# An antibody Fv against a bacterial helix-turn-helix transcriptional regulator

The binder covers a mostly helical surface of a bacterial helix-turn-helix transcriptional regulator. Aliphatic and aromatic side chains form a nonpolar patch there, with arginines, asparagines and acidic residues nearby.

Target sequence: MVNISKLKGIIVEKGYTQEALASEIGIDKSTFYRKIKNGGSFSIGEANAIVRAINLTRDEAVSIFFAETVA

Starting Fv: VH: QVQLVQSGAEVKKPGSSVKVSCKASGGTSSNYNISWVRQAPGQGLEYLGEVNLVHGRANYNKKFKGRVTITADKSTSTAYMELSSLRSEDTAVYYCARSSEDSHWDPFSIKYWGQGTMVTVSS VL: DVVMTQSPLSLPVTLGQPASISCRSSQSLVVAPDITFLNWFQQRPGQSPRRLIYKASNRDSGVPDRFSGSGSGTDFTLKISRVEAEDVGVYYCMQSLKDLLTFGQGTKLEIK

This is the structural model for those sequences.
Amino acid sequence: MVNISKLKGIIVEKGYTQEALASEIGIDKSTFYRKIKNGGSFSIGEANAIVRAINLTRDEAVSIFFAETVA
Amino acid sequence: QVQLVQSGAEVKKPGSSVKVSCKASGGTSSNYNISWVRQAPGQGLEYLGEVNLVHGRANYNKKFKGRVTITADKSTSTAYMELSSLRSEDTAVYYCARSSEDSHWDPFSIKYWGQGTMVTVSS
Amino acid sequence: DVVMTQSPLSLPVTLGQPASISCRSSQSLVVAPDITFLNWFQQRPGQSPRRLIYKASNRDSGVPDRFSGSGSGTDFTLKISRVEAEDVGVYYCMQSLKDLLTFGQGTKLEIK
């Protein structure tokens, strides 16, 4: 489960726009925006590319891309 | 084929510093982390920290806080690990290792290893 | 910090017999049903470590199929179905869930 709010926040914190990040990972802006709206429907390869592009730590990446429900 | 080539063995006195280099080549990714792991003679593996080769952001094992500095030079695809205030217990083989991005999700593991650099600290 | 505990630390084995190495983590390494941040490494005498298994059960390319990984949560096992002479060395588990990567103590596999 992707924590969309945290992803959006950390993109801004790292100095990116969604458009700039989409360009860097090789997908167009509309596709990136749609994936955000669809609950973070990124492929594994796209998630890895995001992690590298905005230089997430392991803790950040796990908290965003493998967000746990309360359990 | 990813290769990591490290600088040669070092003999150091207590209180001095050592800087080990790790030159990466090959592979398809230009954005990856280089991790540093050491192994004292006859002992296990101990993580020192890592650096992203593009962004230069480093993370450190807090055990070495203040003594280890890990840096990157993107233009040469080279990472550096500097350990200061050396003690005899810092005698170890120092490895660099690289993450993988060319398979299923595993950006957080380390896959490729350098040949190791022996650092001997003796008085 | 995530503490990784291996057993046994020394494993003498007869050629052709199976071997089994246990690794326990101080906290769960599972983040999704098929995603567990547990890795196994082999270090042959005088060599750098080599990754055998990632995500608890996935063999790296070129790793013989006599090696298999299993387990979930906090308990993990590396198995060698038939030990060969080239398998001599030290085996390490490692968690890659947290920023501070931590290794087990190592298991030294020797041929009796």

Every structure here, and every gain, loss or tie, is computed rather than measured. Binder residues carry HC (heavy chain) or LC (light chain), and numbered residues without a prefix belong to the target. Numbering runs sequentially along each chain. Each round alters the best design so far, called the reference, and is compared with it.

## The CDR3 loops and CDR-H2

Round 1. What does HC W105Y do in CDR-H3?

Prediction: The effect is about neutral, and the starting design remains the reference. HC Trp105 rests against the target's Ile44, Ala47, Asn48, Phe65 and Phe66, whereas the smaller tyrosine only grazes Asn48. The backbone of HC Ser103 gains a hydrogen bond to Asn48, which may compensate, though the contacts do not fully explain the tie.

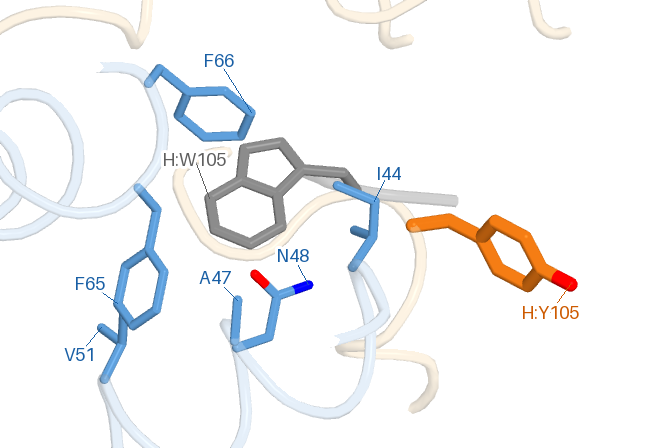
HC W105Y, with the old side chain gray, the new one orange and target residues, including Ile44, Asn48 and Phe66, blue. Here and below, any dashes link polar atoms that lie close in one sampled model; a bond that most other predictions lack is treated as absent in the text.

Round 2. How does LC K98R, in CDR-L3, fare?

Prediction: It scores above the reference and is carried forward. Lysine and arginine both sit at the fringe of Arg58 and Asp59, and elsewhere HC Trp105 loses its packing against Asn48. Arginine's more widely spread charge may suit the acidic Asp59, but no new contact accounts for the gain.

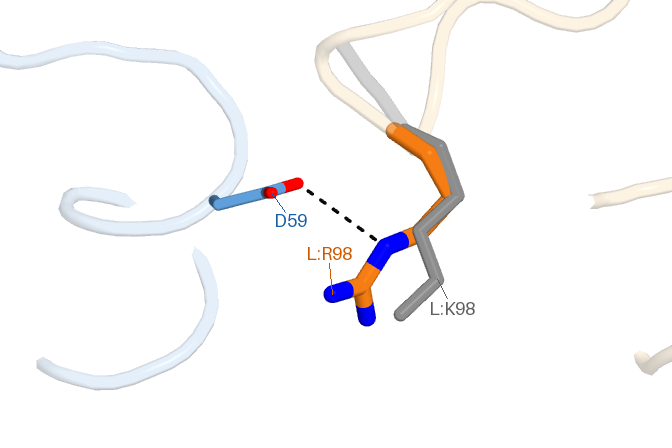
LC K98R beside the target's Asp59.

Round 3. What follows from HC W105S + F108W in CDR-H3?

Prediction: The pair is predicted to destabilize the complex and is set aside. HC Ser105 has a backbone hydrogen bond to Asn48 but gives up tryptophan's packing against Ile44, Ala47, Val51, Ala61, Phe65 and Phe66. HC Trp108 retains phenylalanine's contacts with Val51, Arg58 and Ala61. Uncovering the nonpolar patch is the likelier cause, although neither change is tested alone.

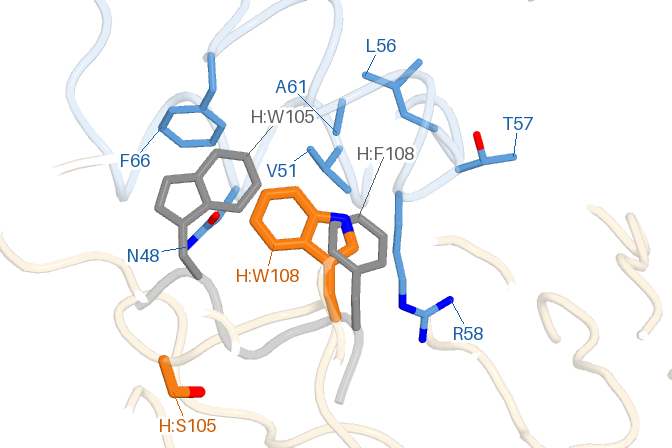
HC W105S + F108W with target residues including Asn48, Val51, Arg58 and Phe66.

Round 4. What happens with HC V54K + LC D99N, in CDR-H2 and CDR-L3?

Prediction: Predicted affinity rises, and both changes join the reference. HC Val54 has no lasting contact, while lysine reaches Glu24 to form a salt bridge. LC Asp99 holds a negative charge close to the target's Asp59. Neutral asparagine hydrogen bonds to that side chain instead, keeping the bonds to the Arg58 and Asp59 backbone but losing one to Thr57. Both changes plausibly improve the charge match, and their shares cannot be separated.

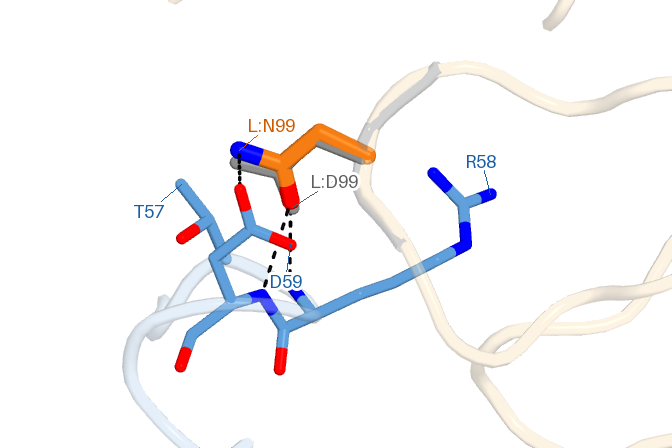
LC D99N with the target's Thr57, Arg58 and Asp59.

## The flanks: light-chain loops and CDR-H2

Round 5. How does CDR-L1 respond to LC V31W?

Prediction: The variant scores far below the reference. LC Val31 lies against Phe66 and Thr69, with a hydrogen bond from its backbone to Thr69. The tryptophan variant cannot be placed reliably, so its contacts are unknown. The large ring may simply not fit this site.

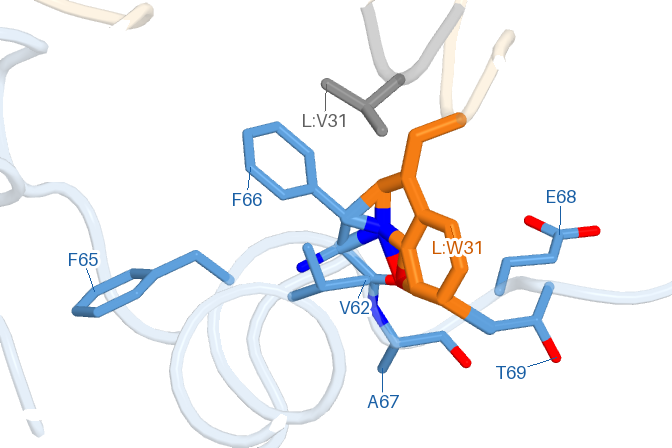
LC V31W near the target's Val62, Phe65, Phe66 and Thr69.

Round 6. What is the effect of HC N52L + S100D, in CDR-H2 and CDR-H3?

Prediction: The predicted effect is strongly negative. Leucine still touches Asn55 but cannot make the hydrogen bond that HC Asn52 offers it. HC Ser100 has no stable contact, and aspartate there only brushes Arg52, without a salt bridge. LC Val31 also loses its bond to Thr69. Lost hydrogen bonds, a poorly paired charge, or both could be responsible.

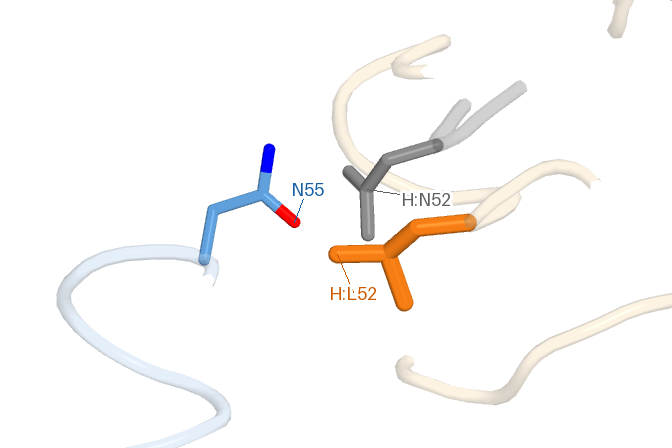
HC N52L beside the target's Asn55.

Round 7. What does HC N59S do in CDR-H2?

Prediction: Predicted affinity holds about level, and the reference stands. Asparagine makes only a glancing contact with Thr57, and the shorter serine has no regular partner, so there appears to be little to lose.

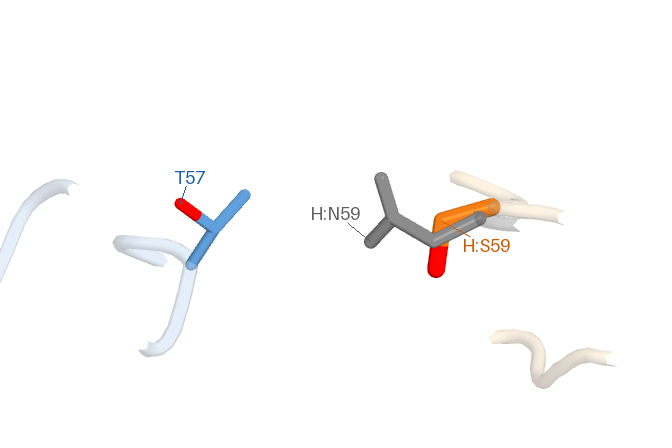
HC N59S near the target's Thr57.

Round 8. What comes of LC R98E in CDR-L3?

Prediction: Predicted affinity falls sharply, so arginine stays. LC Arg98 only skims Arg58, Asp59, Val62 and Val70, and the glutamate variant has no dependable modelled arrangement. Repulsion from Asp59 is a reasonable inference, consistent with both lysine and arginine being accepted here. Charge can act even where direct contact is slight.

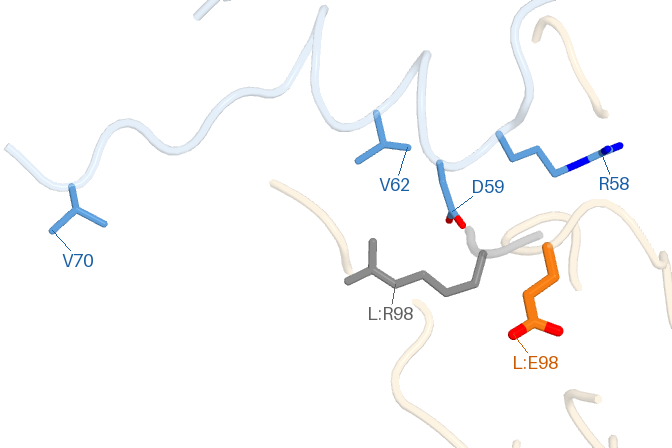
LC R98E with the target's Arg58, Asp59, Val62 and Val70.

Round 9. How does LC V31I + F37Y, in CDR-L1, compare?

Prediction: It is predicted to destabilize the complex greatly. LC Ile31 keeps valine's contact with Phe66 but loses both the packing and the hydrogen bond at Thr69. At LC position 37, a faint contact with Val62 gives way to one with Phe66. LC Leu97 loses its packing against Val62, while LC Arg98 gains a salt bridge to Asp59. Added bulk at either position may shift how the light chain sits.

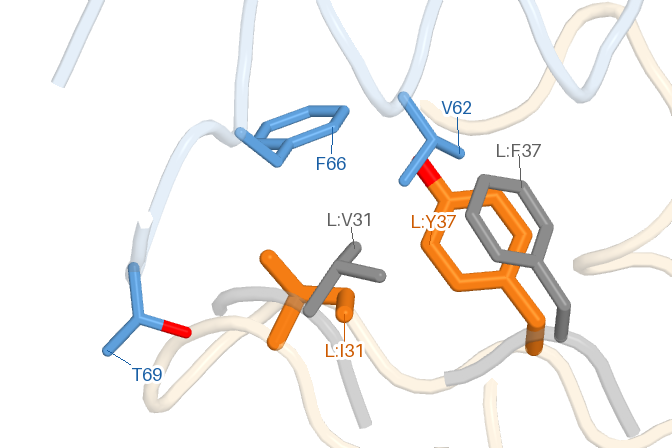
LC V31I + F37Y with the target's Val62, Phe66 and Thr69.

## CDR-H3 along the helix from Ile44 to Arg52

Round 10. What happens with HC P107L?

Prediction: The variant scores far above the reference and replaces it. Proline rests on Asn48, whereas leucine lies against Val51 and Arg52. The backbones of HC Ser100 and HC Asp102 gain hydrogen bonds to Arg52, and HC His104 takes over Ile44 from HC Trp105, although HC Asn52 loses its bond to Asn55. Leucine suits valine and the nonpolar stem of arginine, and removing proline's ring may also let the loop settle around Arg52.

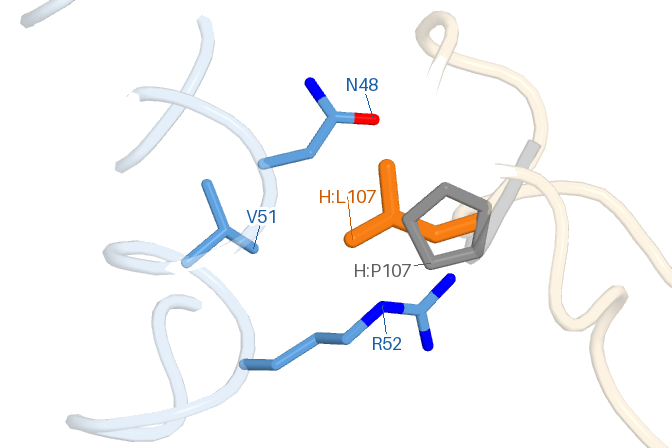
HC P107L with the target's Asn48, Val51 and Arg52.

Round 11. What does HC L107W do at the same position?

Prediction: The predicted effect is negative, and leucine is retained. Tryptophan keeps Val51 and Arg52, reaches Arg58 and hydrogen bonds to Asn48, while HC Arg57 gains a salt bridge to Glu60. However, HC Lys54 loses its salt bridge to Glu24, HC His55 its bond to the Ala53 backbone, and HC Asn31 its packing against Arg52. The larger ring seems to win local contacts by displacing neighbouring loops.

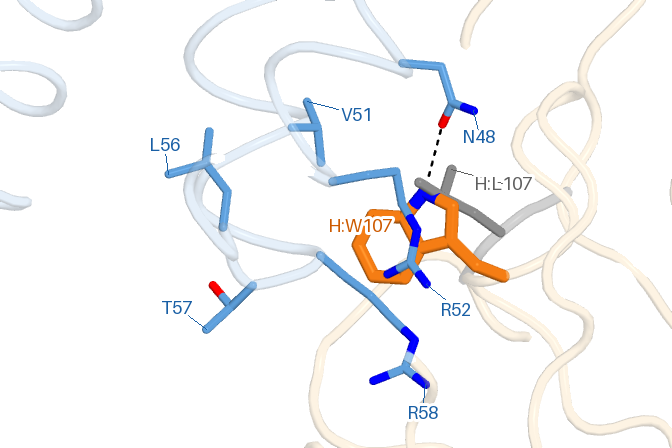
HC L107W with target residues including Asn48, Val51, Arg52 and Arg58.

Round 12. How does HC H104D fare?

Prediction: It roughly ties with the reference and is not adopted. Aspartate gives up histidine's packing against Ile44 but preserves the backbone hydrogen bond to Asn48. This suggests that the main chain matters more here than the side chain.

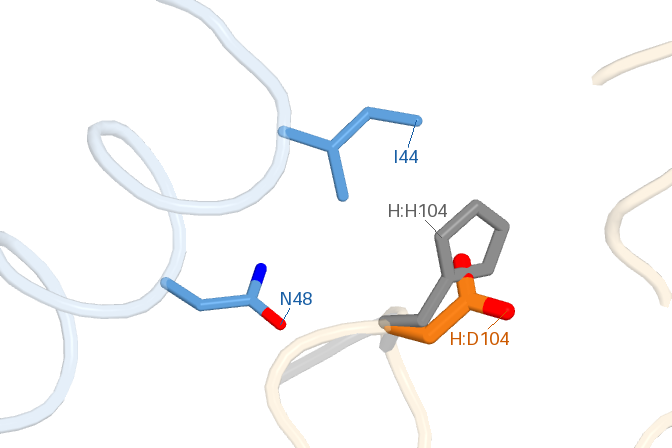
HC H104D beside the target's Ile44 and Asn48.

## The nonpolar patch and its borders

Round 13. What follows from LC L97K in CDR-L3?

Prediction: Predicted affinity is essentially unchanged, and leucine stays. Both side chains lie against Val62, probably because lysine's hydrocarbon stem can stand in for leucine while its charged tip remains in water.

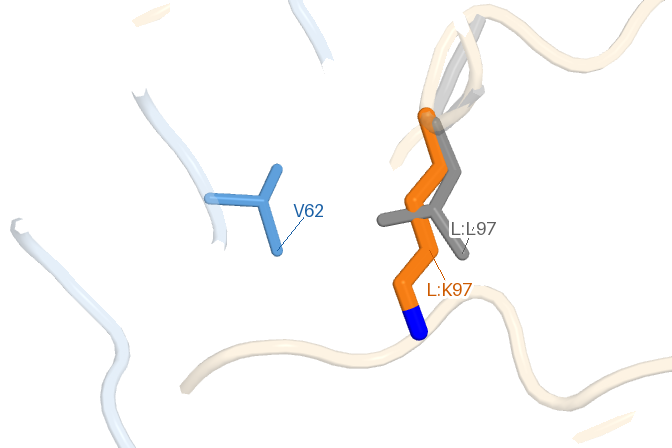
LC L97K beside the target's Val62.

Round 14. How does CDR-H2 respond to HC N52Y?

Prediction: The variant scores about level with the reference, which is kept. Tyrosine maintains asparagine's packing against Asn55 and adds a hydrogen bond to the backbone of the target's Arg52. Meanwhile HC His55 loses its bond to the Ala53 backbone, so gain and loss may cancel.

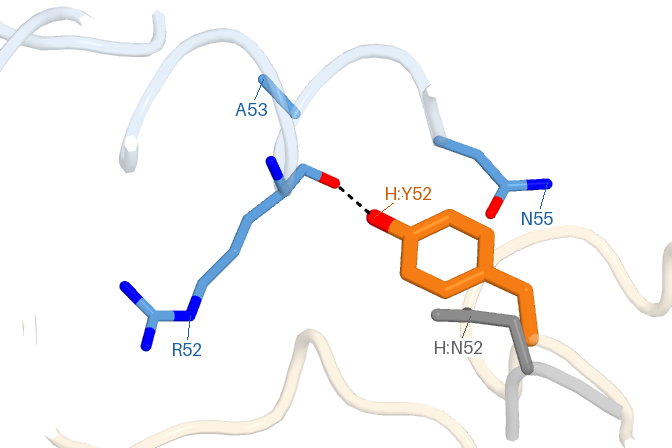
HC N52Y with the target's Arg52, Ala53 and Asn55.

Round 15. What does HC W105Y do in the current reference?

Prediction: Predicted affinity falls steeply, and tryptophan stays. HC Trp105 covers Ala47, Asn48, Val51, Phe65 and Phe66. Tyrosine touches Ile44, Asn48 and Phe66 but misses the rest, and the backbone bonds from HC positions 104 and 105 to Asn48 disappear. HC Phe108 also loses Thr57. The same change is neutral in round 1, so its cost depends on the surrounding design, perhaps because the loop carrying HC Leu107 relies more on the larger ring.

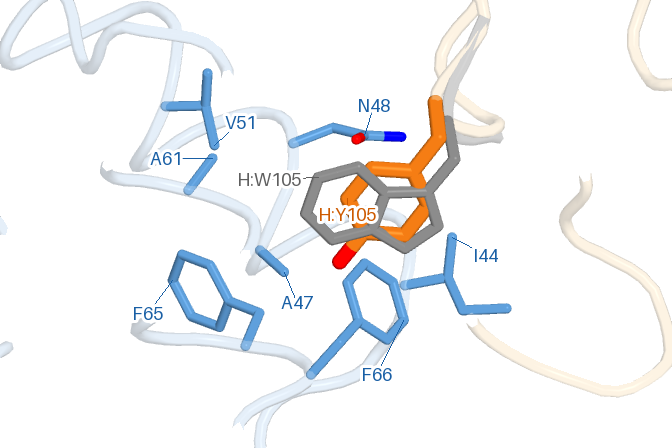
HC W105Y with target residues including Ala47, Asn48, Val51, Phe65 and Phe66.

Round 16. What is the effect of HC F108L in CDR-H3?

Prediction: The predicted effect is roughly neutral, and phenylalanine is retained. Leucine keeps the packing and backbone hydrogen bond at Arg58 but loses Val51, Thr57 and Ala61, while HC Leu107 picks up Asn48. The Arg58 contacts, shared by every residue tried here, may be this position's main contribution.

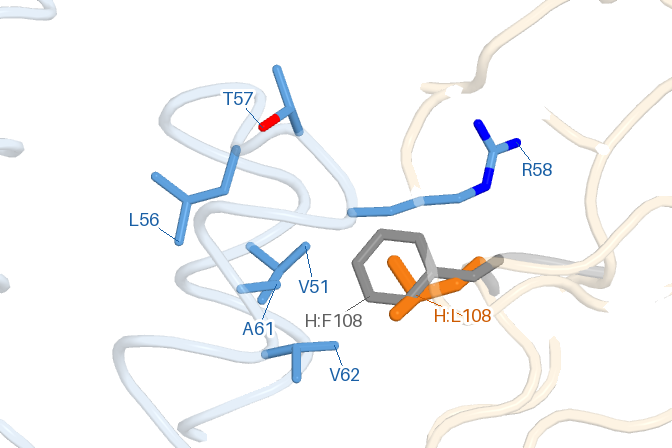
HC F108L with target residues including Val51, Thr57, Arg58 and Ala61.

## The whole interface

The best design overall is the one from round 10, carrying HC V54K + HC P107L + LC K98R + LC D99N. It scores far above the start, and its interface is modelled with confidence.

Final Fv: VH: QVQLVQSGAEVKKPGSSVKVSCKASGGTSSNYNISWVRQAPGQGLEYLGEVNLKHGRANYNKKFKGRVTITADKSTSTAYMELSSLRSEDTAVYYCARSSEDSHWDLFSIKYWGQGTMVTVSS VL: DVVMTQSPLSLPVTLGQPASISCRSSQSLVVAPDITFLNWFQQRPGQSPRRLIYKASNRDSGVPDRFSGSGSGTDFTLKISRVEAEDVGVYYCMQSLRNLLTFGQGTKLEIK

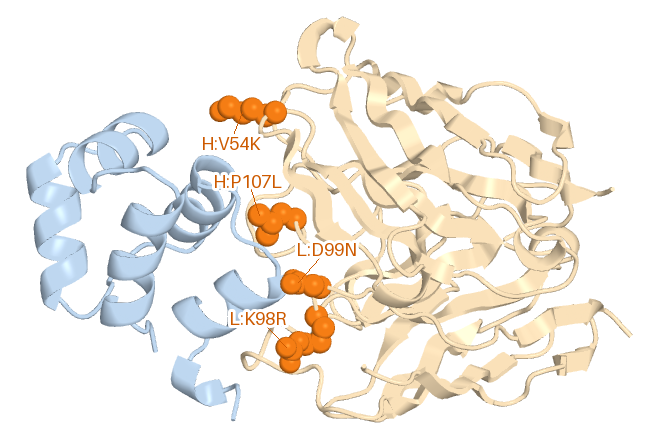
The final complex, with the target pale blue, the binder pale orange and the side chains that differ from the start as orange spheres.

Against this target, the predictions favor a hydrophobic centre in CDR-H3. Tryptophan at HC 105 spans the patch around Val51, Phe65 and Phe66, and leucine at HC 107, preferred over both proline and tryptophan, meets Val51 and Arg52. Phenylalanine or leucine serves at HC 108, while the loop's backbone hydrogen bonds to Asn48, Arg52 and Arg58.

Around that centre, they favor matching the target's acidic residues: arginine at LC 98 near Asp59 and, tested only as a pair, neutral asparagine at LC 99 with lysine at HC 54 facing Glu24. Compact valine suits LC 31 beside Phe66 and Thr69. The single changes tried at HC 52, HC 59, HC 104 and LC 97 make little predicted difference.

The predictions argue against negative charge near Asp59, extra bulk in CDR-L1, a smaller residue at HC 105 in the final design, and the combination of leucine at HC 52 with aspartate at HC 100.